The target is COP9 signalosome complex subunit 7a.

Target sequence: MSAEVKVTGQNQEQFLLLAKSAKGAALATLIHQVLEAPGVYVFGELLDMPNVRELAESDFASTFRLLTVFAYGTYADYLAEARNLPPLTDAQKNKLRHLSVVTLAAKVKCIPYAVLLEALALRNVRQLEDLVIEAVYADVLRGSLDQRNQRLEVDYSIGRDIQRQDLSAIAQTLQEWCVGCEVVLSGIEEQVSRANQHKEQQLGLKQQIESEVANLKKTIKVTTAAAAAATSQDPEQHLTELREPASGTNQRQPSKKASKGKGLRGSAKIWSKSN

Starting binder: QSIKERFLKILERFMKTLKKIAKAFAHINGSDSELAELVKDYVEFVKNFVNFLKRGGDDDDDDDDFEIINKLRKIFQKLQKFHRIFKKFKKILQ

Co-folded model of the target and the binder:
Amino acid sequence: MSAEVKVTGQNQEQFLLLAKSAKGAALATLIHQVLEAPGVYVFGELLDMPNVRELAESDFASTFRLLTVFAYGTYADYLAEARNLPPLTDAQKNKLRHLSVVTLAAKVKCIPYAVLLEALALRNVRQLEDLVIEAVYADVLRGSLDQRNQRLEVDYSIGRDIQRQDLSAIAQTLQEWCVGCEVVLSGIEEQVSRANQHKEQQLGLKQQIESEVANLKKTIKVTTAAAAAATSQDPEQHLTELREPASGTNQRQPSKKASKGKGLRGSAKIWSKSN
Amino acid sequence: QSIKERFLKILERFMKTLKKIAKAFAHINGSDSELAELVKDYVEFVKNFVNFLKRGGDDDDDDDDFEIINKLRKIFQKLQKFHRIFKKFKKILQ
């Protein structure tokens, strides 16, 4: 088995461990590798490490500034400062373009192609659509391309690096999610209450039916005893002379239809014995 | 109010509500629900974050905010995925 088993998102922690012991040129090289690494889209923790911050005052200051652009900036920000930044590899360029789409998606959920082409410095729609498809496949965003109206519709996207000024907005978002969960809980409690009420109604109907059956059995037993005491003309045919036509005494289902009432007319609701 | 205190207040309320949701789902479904297990996993996740904030000590200085930022950096994508699933669940209940 080769050593190529790399889980893309899991590699971020491995990079952080390596970065702790690296300095100077080795650290700068590691940073460029991180910027190419598939699945790594958050760089603020790396940027805040003491040894990485030391690069800002070293010969590798441009690498530090590049890392800052990947943490908080866009491809347009890179182009504006390109004279003072290292050149990007194709993989790095692609990642920064994905991050730029994420930034746009945070502002609006429906992004015209013209805006995307400008922001990403892409020349044609095919390049844009390929980039977006790659971002969807990488689970960077979910959405759909509307080629007829020339726009990207975003259902959600990943988040980018968090800065101190973002904390208040994040707290507000969590507050809103908490309120939403309270609404969901109320809905569940309401559904439970309705289900319990329905179950109590079914139990009450069942008890009422059982009581009525017991009363009917008592009435039948008294009537049958009275008829037997008077005289019994059919010792074998214990039937339903009552009506009567049913079959006999032998504990067959007593009247017709009572046990299998078919699609009953209006009486079905009294007979509801479904669970 | 410090940002740490604000997060603690929100997350404790959130954890309480999520625990009730998890209990209600287990009671209703009785046996199973991928959603109930997901909510239980998220309760543990929020609980760990609350414990992290409480262990940050009594100092309400810049180090606390920095620790909160680093913790959020590690977990923010998971929080956003939960919110998407939660939106779907909210629509089911109407």
């Amino acid at each position: 088995m080769s050593a190529e088993v790399k889980v893309t998102g899991q590699n971020q922690e491995q990079f952080l461990l390596l970065a702790k012991s690296a300095k100077g040129a080795a650290l700068a090289t590691l940073i460029h590798q991180v910027l190419e690494a598939p699945g790594v889209y958050v760089f603020g923790e790396l940027l805040d490490m003491p040894n990485v911050r030391e690069l800002a005052e070293s010969d590798f200051a441009s690498t530090f500034r590049l890392l800052t652009v990947f943490a908080y900036g866009t491809y347009a920000d890179y182009l504006a400062e390109a004279r003072n930044l290292p050149p990007l590899t194709d993989a790095q360029k692609n990642k920064l373009r994905h991050l730029s789409v994420v930034t746009l998606a945070a502002k609006v959920k429906c992004i015209p192609y013209a805006v995307l082409l400008e922001a990403l410095a892409l020349r044609n729609v095919r390049q844009l659509e390929d980039l977006v498809i790659e971002a969807v496949y990488a689970d960077v965003l979910r959405g759909s391309l509307d080629q007829r109206n020339q726009r990207l519709e975003v259902d959600y996207s990943i988040g980018r690096d968090i800065q101190r000024q973002d904390l208040s907005a994040i707290a507000q978002t969590l507050q809103e999610w908490c309120v939403g969960c309270e609404v969901v809980l109320s809905g569940i409690e309401e559904q439970v209450s309705r289900a319990n009420q329905h179950k109590e109604q079914q139990l009450g109907l069942k008890q009422q039916i059982e009581s009525e059956v017991a009363n009917l059995k008592k009435t039948i037993k008294v009537t049958t005893a009275a008829a037997a005491a008077a005289t019994s003309q059919d010792p074998e045919q214990h039937l339903t002379e009552l009506r009567e036509p049913a079959s006999g005494t032998n504990q067959r289902q007593p009247s017709k239809k009572a046990s299998k009432g078919k699609g009953l007319r209006g009486s079905a609701k009294i007979w509801s014995k479904s669970n | 109010q410090s940002i740490k205190e604000r997060f603690l207040k929100i997350l404790e309320r959130f954890m309480k509500t999520l625990k009730k949701i998890a209990k209600a789902f287990a009671h209703i479904n009785g046996s199973d629900s991928e959603l109930a297990e997901l909510v239980k996993d998220y309760v543990e996740f929020v609980k760990n974050f609350v414990n992290f904030l409480k262990r940050g000590g009594d100092d309400d200085d810049d180090d606390d905010d920095f620790e909160i930022i680093n913790k959020l950096r590690k977990i923010f994508q998971k929080l956003q995925k939960f919110h998407r699933i939660f939106k779907k669940f909210k629509k089911i209940l109407q």

All structures and binding effects here were computed, and none was measured in an experiment.

## Candidate 1: F66Y + R84W

In the binder's third helix, F66 rested against the target's D48, while R84 lay on target Y156, near the like-charged R142. The predicted call on F66Y + R84W was better binding, making this the best design so far.

Y66's hydroxyl added a hydrogen bond to D48, and W84 spread over R142, D155 and Y156. Either change could have supplied the gain.

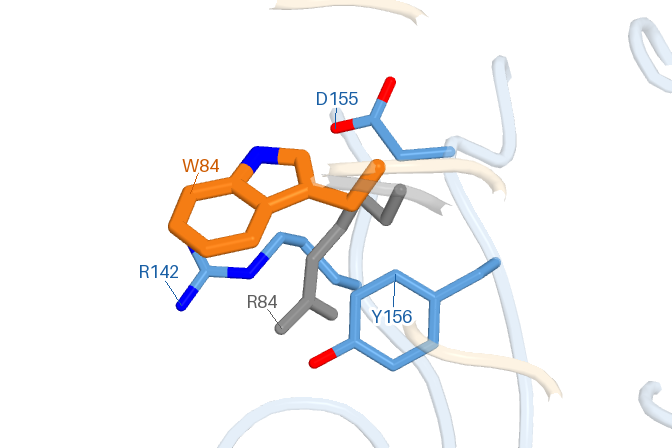
R84W beside target R142, D155 and Y156, with the old side chain gray, the new one orange and target residues blue. These views use one predicted model apiece and draw its polar contacts as dashes; some don't hold up in repeat predictions, and the text doesn't count them.

## Candidate 2: T17I + I69R

The binder's T17, in helix 1, touched target C181, E182 and L185, and its I69, in helix 3, touched I162, R164 and L167. Together, the changes left predicted affinity about the same and were dropped.

R69 formed a salt bridge with D48 and hydrogen-bonded to the I162 backbone. However, binder F14 and I21 lost contact with C181, which may have offset those additions.

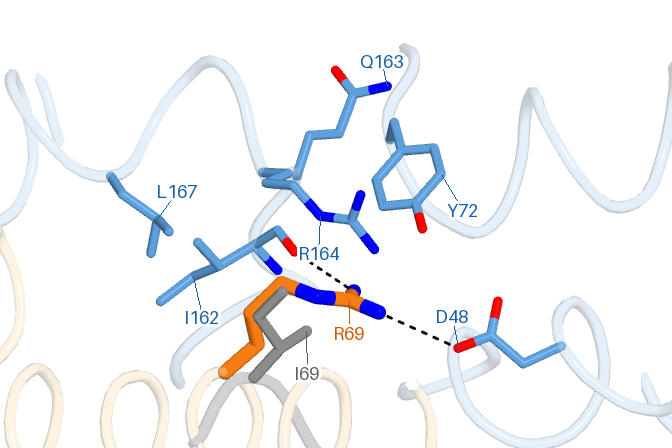
I69R with target D48, I162, Q163 and R164.

## Candidate 3: F14L + H83Y

Binder F14 met target W177, C178 and C181, while H83 also leaned on W177. With F14L + H83Y, modelled binding stayed put, and neither was kept.

The smaller leucine lost W177, whereas the larger tyrosine held it and reached C181, perhaps an even trade.

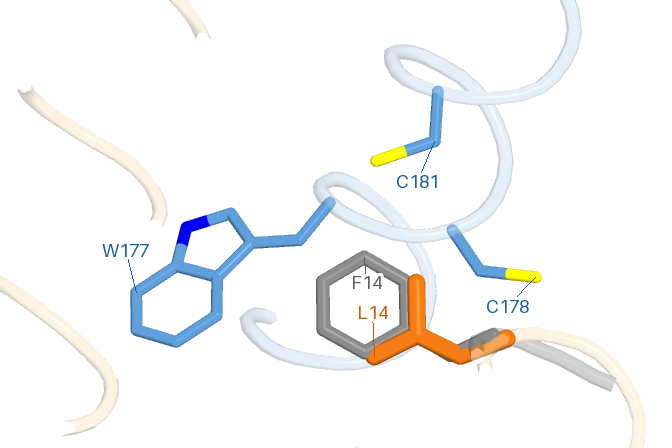
F14L with target W177, C178 and C181.

## Candidate 4: R73A

Binder R73, in helix 3, touched target V42 and G44, formed salt bridges with D48 and D161, and hydrogen-bonded to the I162 backbone. For R73A, the computed verdict was worse, so arginine stayed.

Alanine only touched I162. It probably lacked the reach and polar tip that suited this stretch of the target.

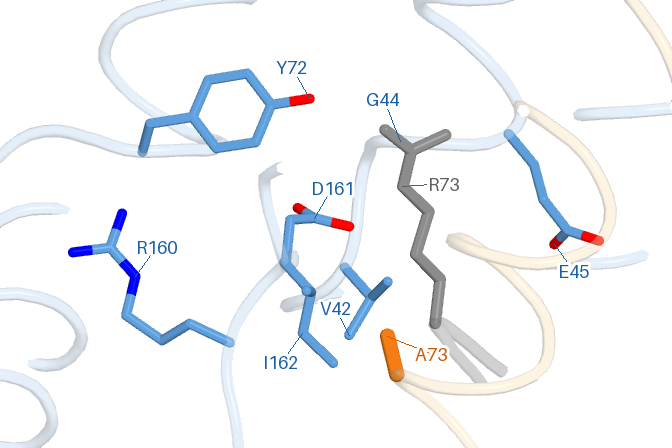
R73A with target V42, G44, D161 and I162.

## Candidate 5: I69R + Q77M

Binder I69 still sat against target I162, R164 and L167. Q77 touched I158 and hydrogen-bonded to the D139 backbone. This pair raised predicted affinity and was carried into the best design so far.

The binder shifted, with R69 bonding to the I162 backbone despite the nearby positive R164, and M77 settling against Y156 and I158. Methionine plausibly suited those hydrophobic neighbors. I69R had brought no gain alongside T17I, which hints at a role for M77, but neither change was isolated.

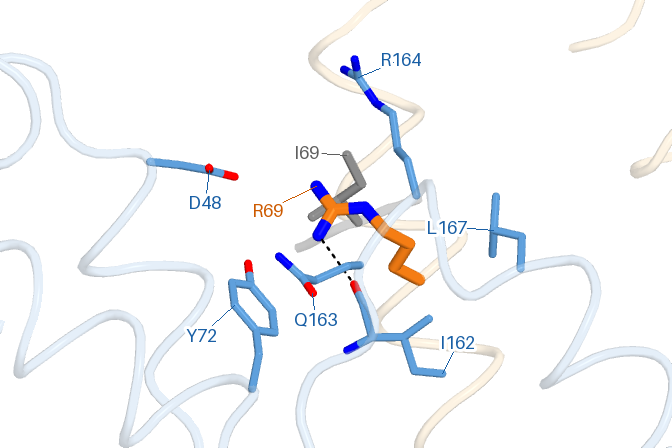
I69R with target I162, Q163, R164 and L167.

## Candidate 6: W84E

The binder's W84 covered target R142, D155 and Y156, and now also hydrogen-bonded to D155. With glutamate there, expected binding hardly moved, and W84 remained.

E84 lost those contacts and sat near the like-charged D155. The tryptophan apparently contributed less than its footprint suggested.

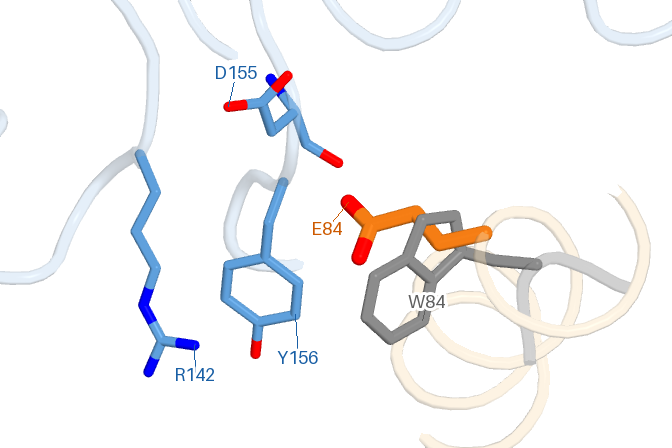
W84E with target R142, D155 and Y156.

## Candidate 7: F76I + K90L

In binder helix 3, F76 touched target A106, T173 and L174, and K90 touched G187 and I188. The prediction for this pair was no real difference, and it was set aside.

I76 met I170, and L90 met V184. Both found hydrophobic partners, possibly replacing what was lost.

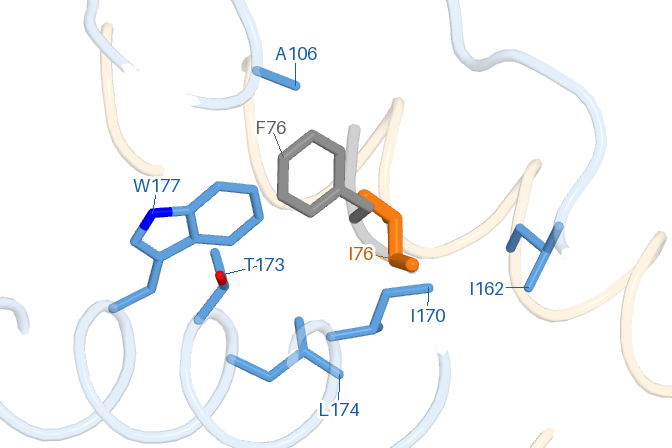
F76I with target A106, I170, T173 and L174.

## Candidate 8: W84R

Binder W84 again started against target R142, D155 and Y156. Restoring the original arginine kept modelled affinity roughly unchanged, so tryptophan stayed.

R84 made no lasting contact. Since both charges were tolerated here, Y66 looked the likelier source of the first candidate's gain.

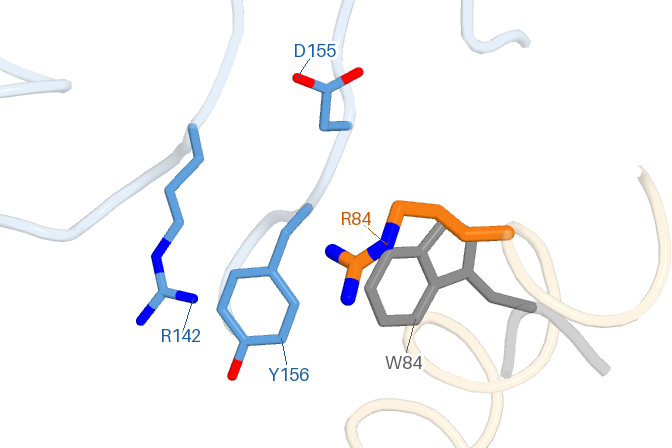
W84R with target R142, D155 and Y156.

## Candidate 9: R6E + R73A

The binder's R6, in helix 1, hydrogen-bonded to target S168, while R73 now lay along V42, G159 and R160. With both changes made, predicted binding went down, and they were discarded.

The binder moved, leaving E6 against A171 and A73 against I162. R73A had already hurt by itself, so it may explain this drop too.

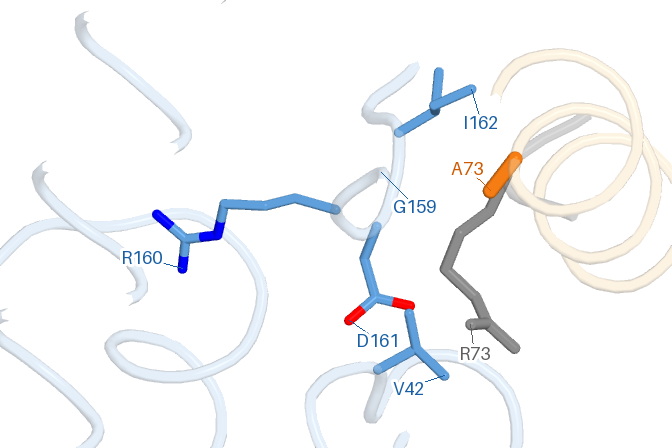
R73A with target V42, G159, R160 and I162.

## Candidate 10: I21F + L35F

Binder I21 touched target L185, while L35, in helix 2, had no steady partner on the target. The computed call was about even, and neither change was retained.

Although the binder shifted, F21 still met only L185 and F35 stayed off the interface. The extra bulk seemingly found nothing useful to fill.

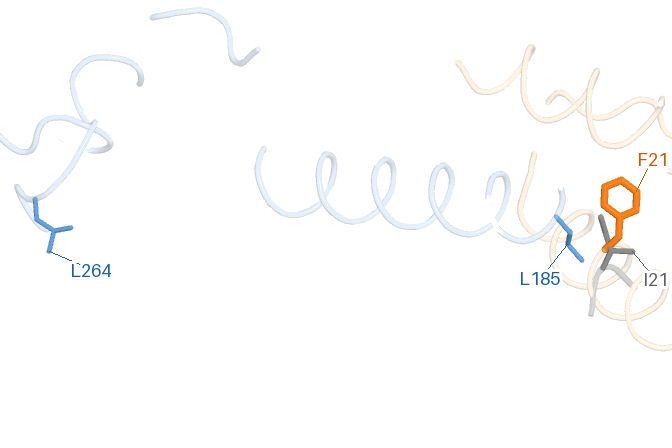
I21F with target L185 and L264.

## Candidate 11: I92D

I92, near the end of the binder's third helix, made no persistent target contact. Aspartate left expected affinity much as it was and was not adopted.

D92 also stayed clear of the target, which probably made its charge harmless.

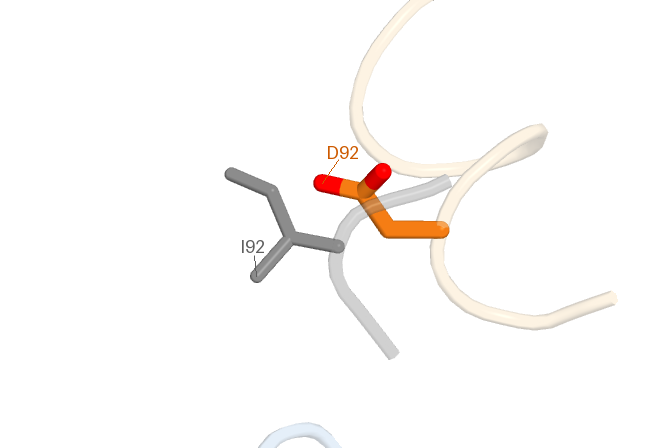
I92D, with the old binder overlaid on the new pose and no target residue near enough to draw.

## Candidate 12: I28L + R73A

Binder I28, in helix 1, had no steady target contact, and R73 ran along target V42, G159 and R160. Modelled binding fell with this pair, so it was dropped.

L28 reached I188 and V192, but A73 again touched only I162. The added hydrophobic contact apparently could not make up for losing arginine.

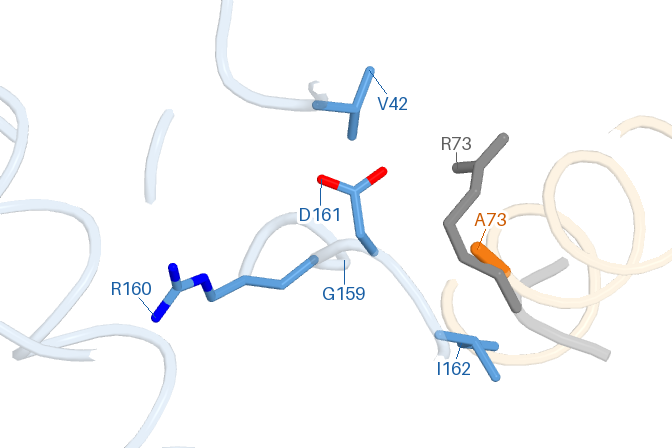
R73A with target V42, G159, R160 and I162.

## Candidate 13: R73W + Q80I

Binder R73 lay against target V42, G159 and R160. Q80 touched Y156 and W177 and hydrogen-bonded to the S157 backbone. The predicted verdict was far worse, and both changes were rejected.

The binder shifted. W73 contacted V102, A106, G159, R160 and I162 and bonded to the I158 backbone, while I80 met A106 and W177 but could not keep the S157 bond. A rigid ring may have fitted poorly despite its many contacts, or the lost glutamine may have been costly.

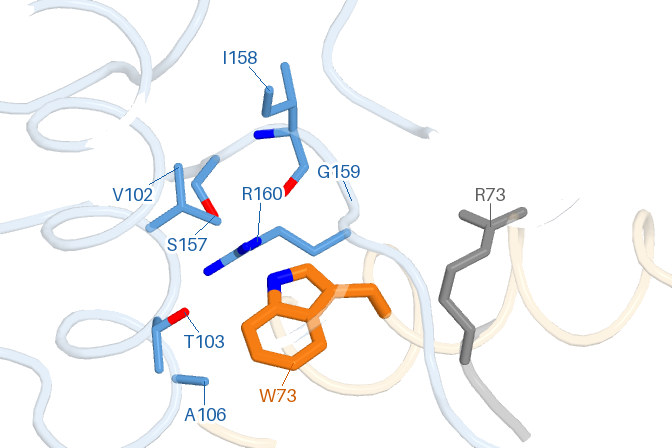
R73W with target V102, A106, I158, G159 and R160.

## Candidate 14: R69V + I92Q

Binder R69 hydrogen-bonded to the target's I162 backbone and touched Q163 and R164, while I92 was off the interface. These changes lowered computed affinity and were not kept.

In a shifted pose, V69 met I162, R164 and L167 without that bond, and binder Y66 lost G44 and E45. Q92 made no steady contact, and its position had tolerated aspartate, so R69V was the likelier cause.

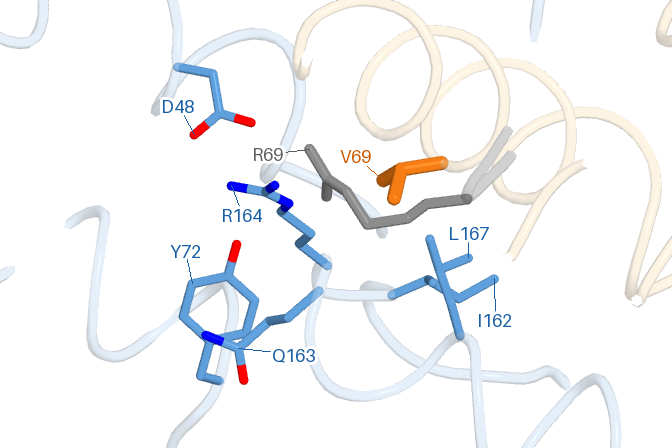
R69V with target I162, Q163, R164 and L167.

## Candidate 15: K90N

The binder's K90 rested on target G187 and I188. With asparagine there, predicted binding went up, giving a new best design so far.

N90 touched V184. Elsewhere, binder T17 gained a hydrogen bond to E182, and R69 drew away from the positive R164. A small resettling may have helped, but V184 alone does not explain the gain, since leucine had also reached it.

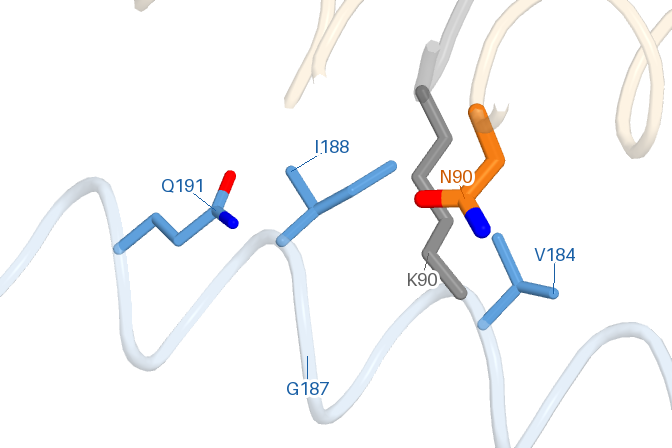
K90N with target V184, G187 and I188.

## Candidate 16: K74D + K87T

Neither K74 nor K87, both in binder helix 3, had a steady target contact. The modelled result was essentially a tie, and both lysines stayed.

D74 remained off the interface and T87 only grazed target V184, so there was probably little to gain or lose.

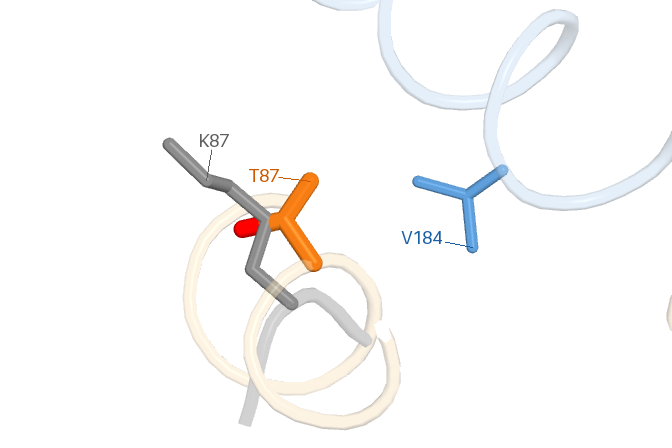
K87T beside target V184.

## What the predictions favor

The best design overall was candidate 15, carrying F66Y + I69R + Q77M + R84W + K90N. It was predicted to bind far better than the starting binder, with a confidently modelled interface.

Final binder: QSIKERFLKILERFMKTLKKIAKAFAHINGSDSELAELVKDYVEFVKNFVNFLKRGGDDDDDDDDYEIRNKLRKIFMKLQKFHWIFKKFNKILQ

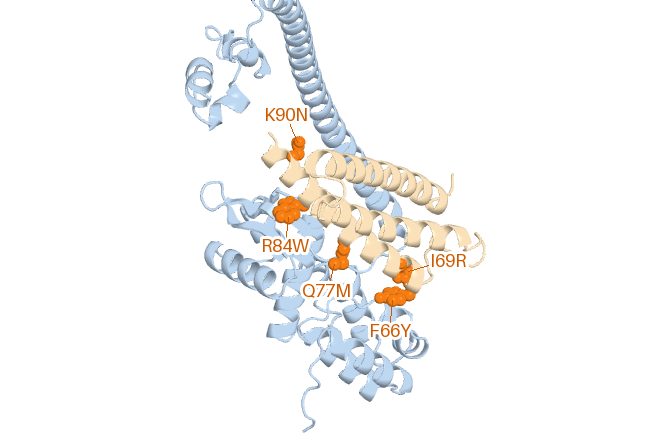
The final complex, with the target pale blue, the binder pale orange and side chains that differ from the start as orange spheres.

The predictions favor a hydrophobic face along the target helix running from L167 to I188. Binder F7, I10, F14, F76, L79 and F86 supplied much of it, though most were never varied. Along that helix, binder R6 bonded to S168, and R13 and T17 to E182.

The target's loops appear to want long side chains with polar tips. Arginine at binder position 73 had the clearest support. R69, which ended up bonded to D48 and the I162 backbone, and Q80, bonded to K109 and the S157 backbone, also look worth keeping. The predictions further favor tyrosine at 66 beside G44 and E45, methionine at 77 beside I158, and asparagine at 90, though only the last was tested alone.

Binder positions 84 and 92 seem permissive. The changes to avoid, on these predictions, are alanine at 73, the combination R73W + Q80I, and probably a short hydrophobic side chain at 69.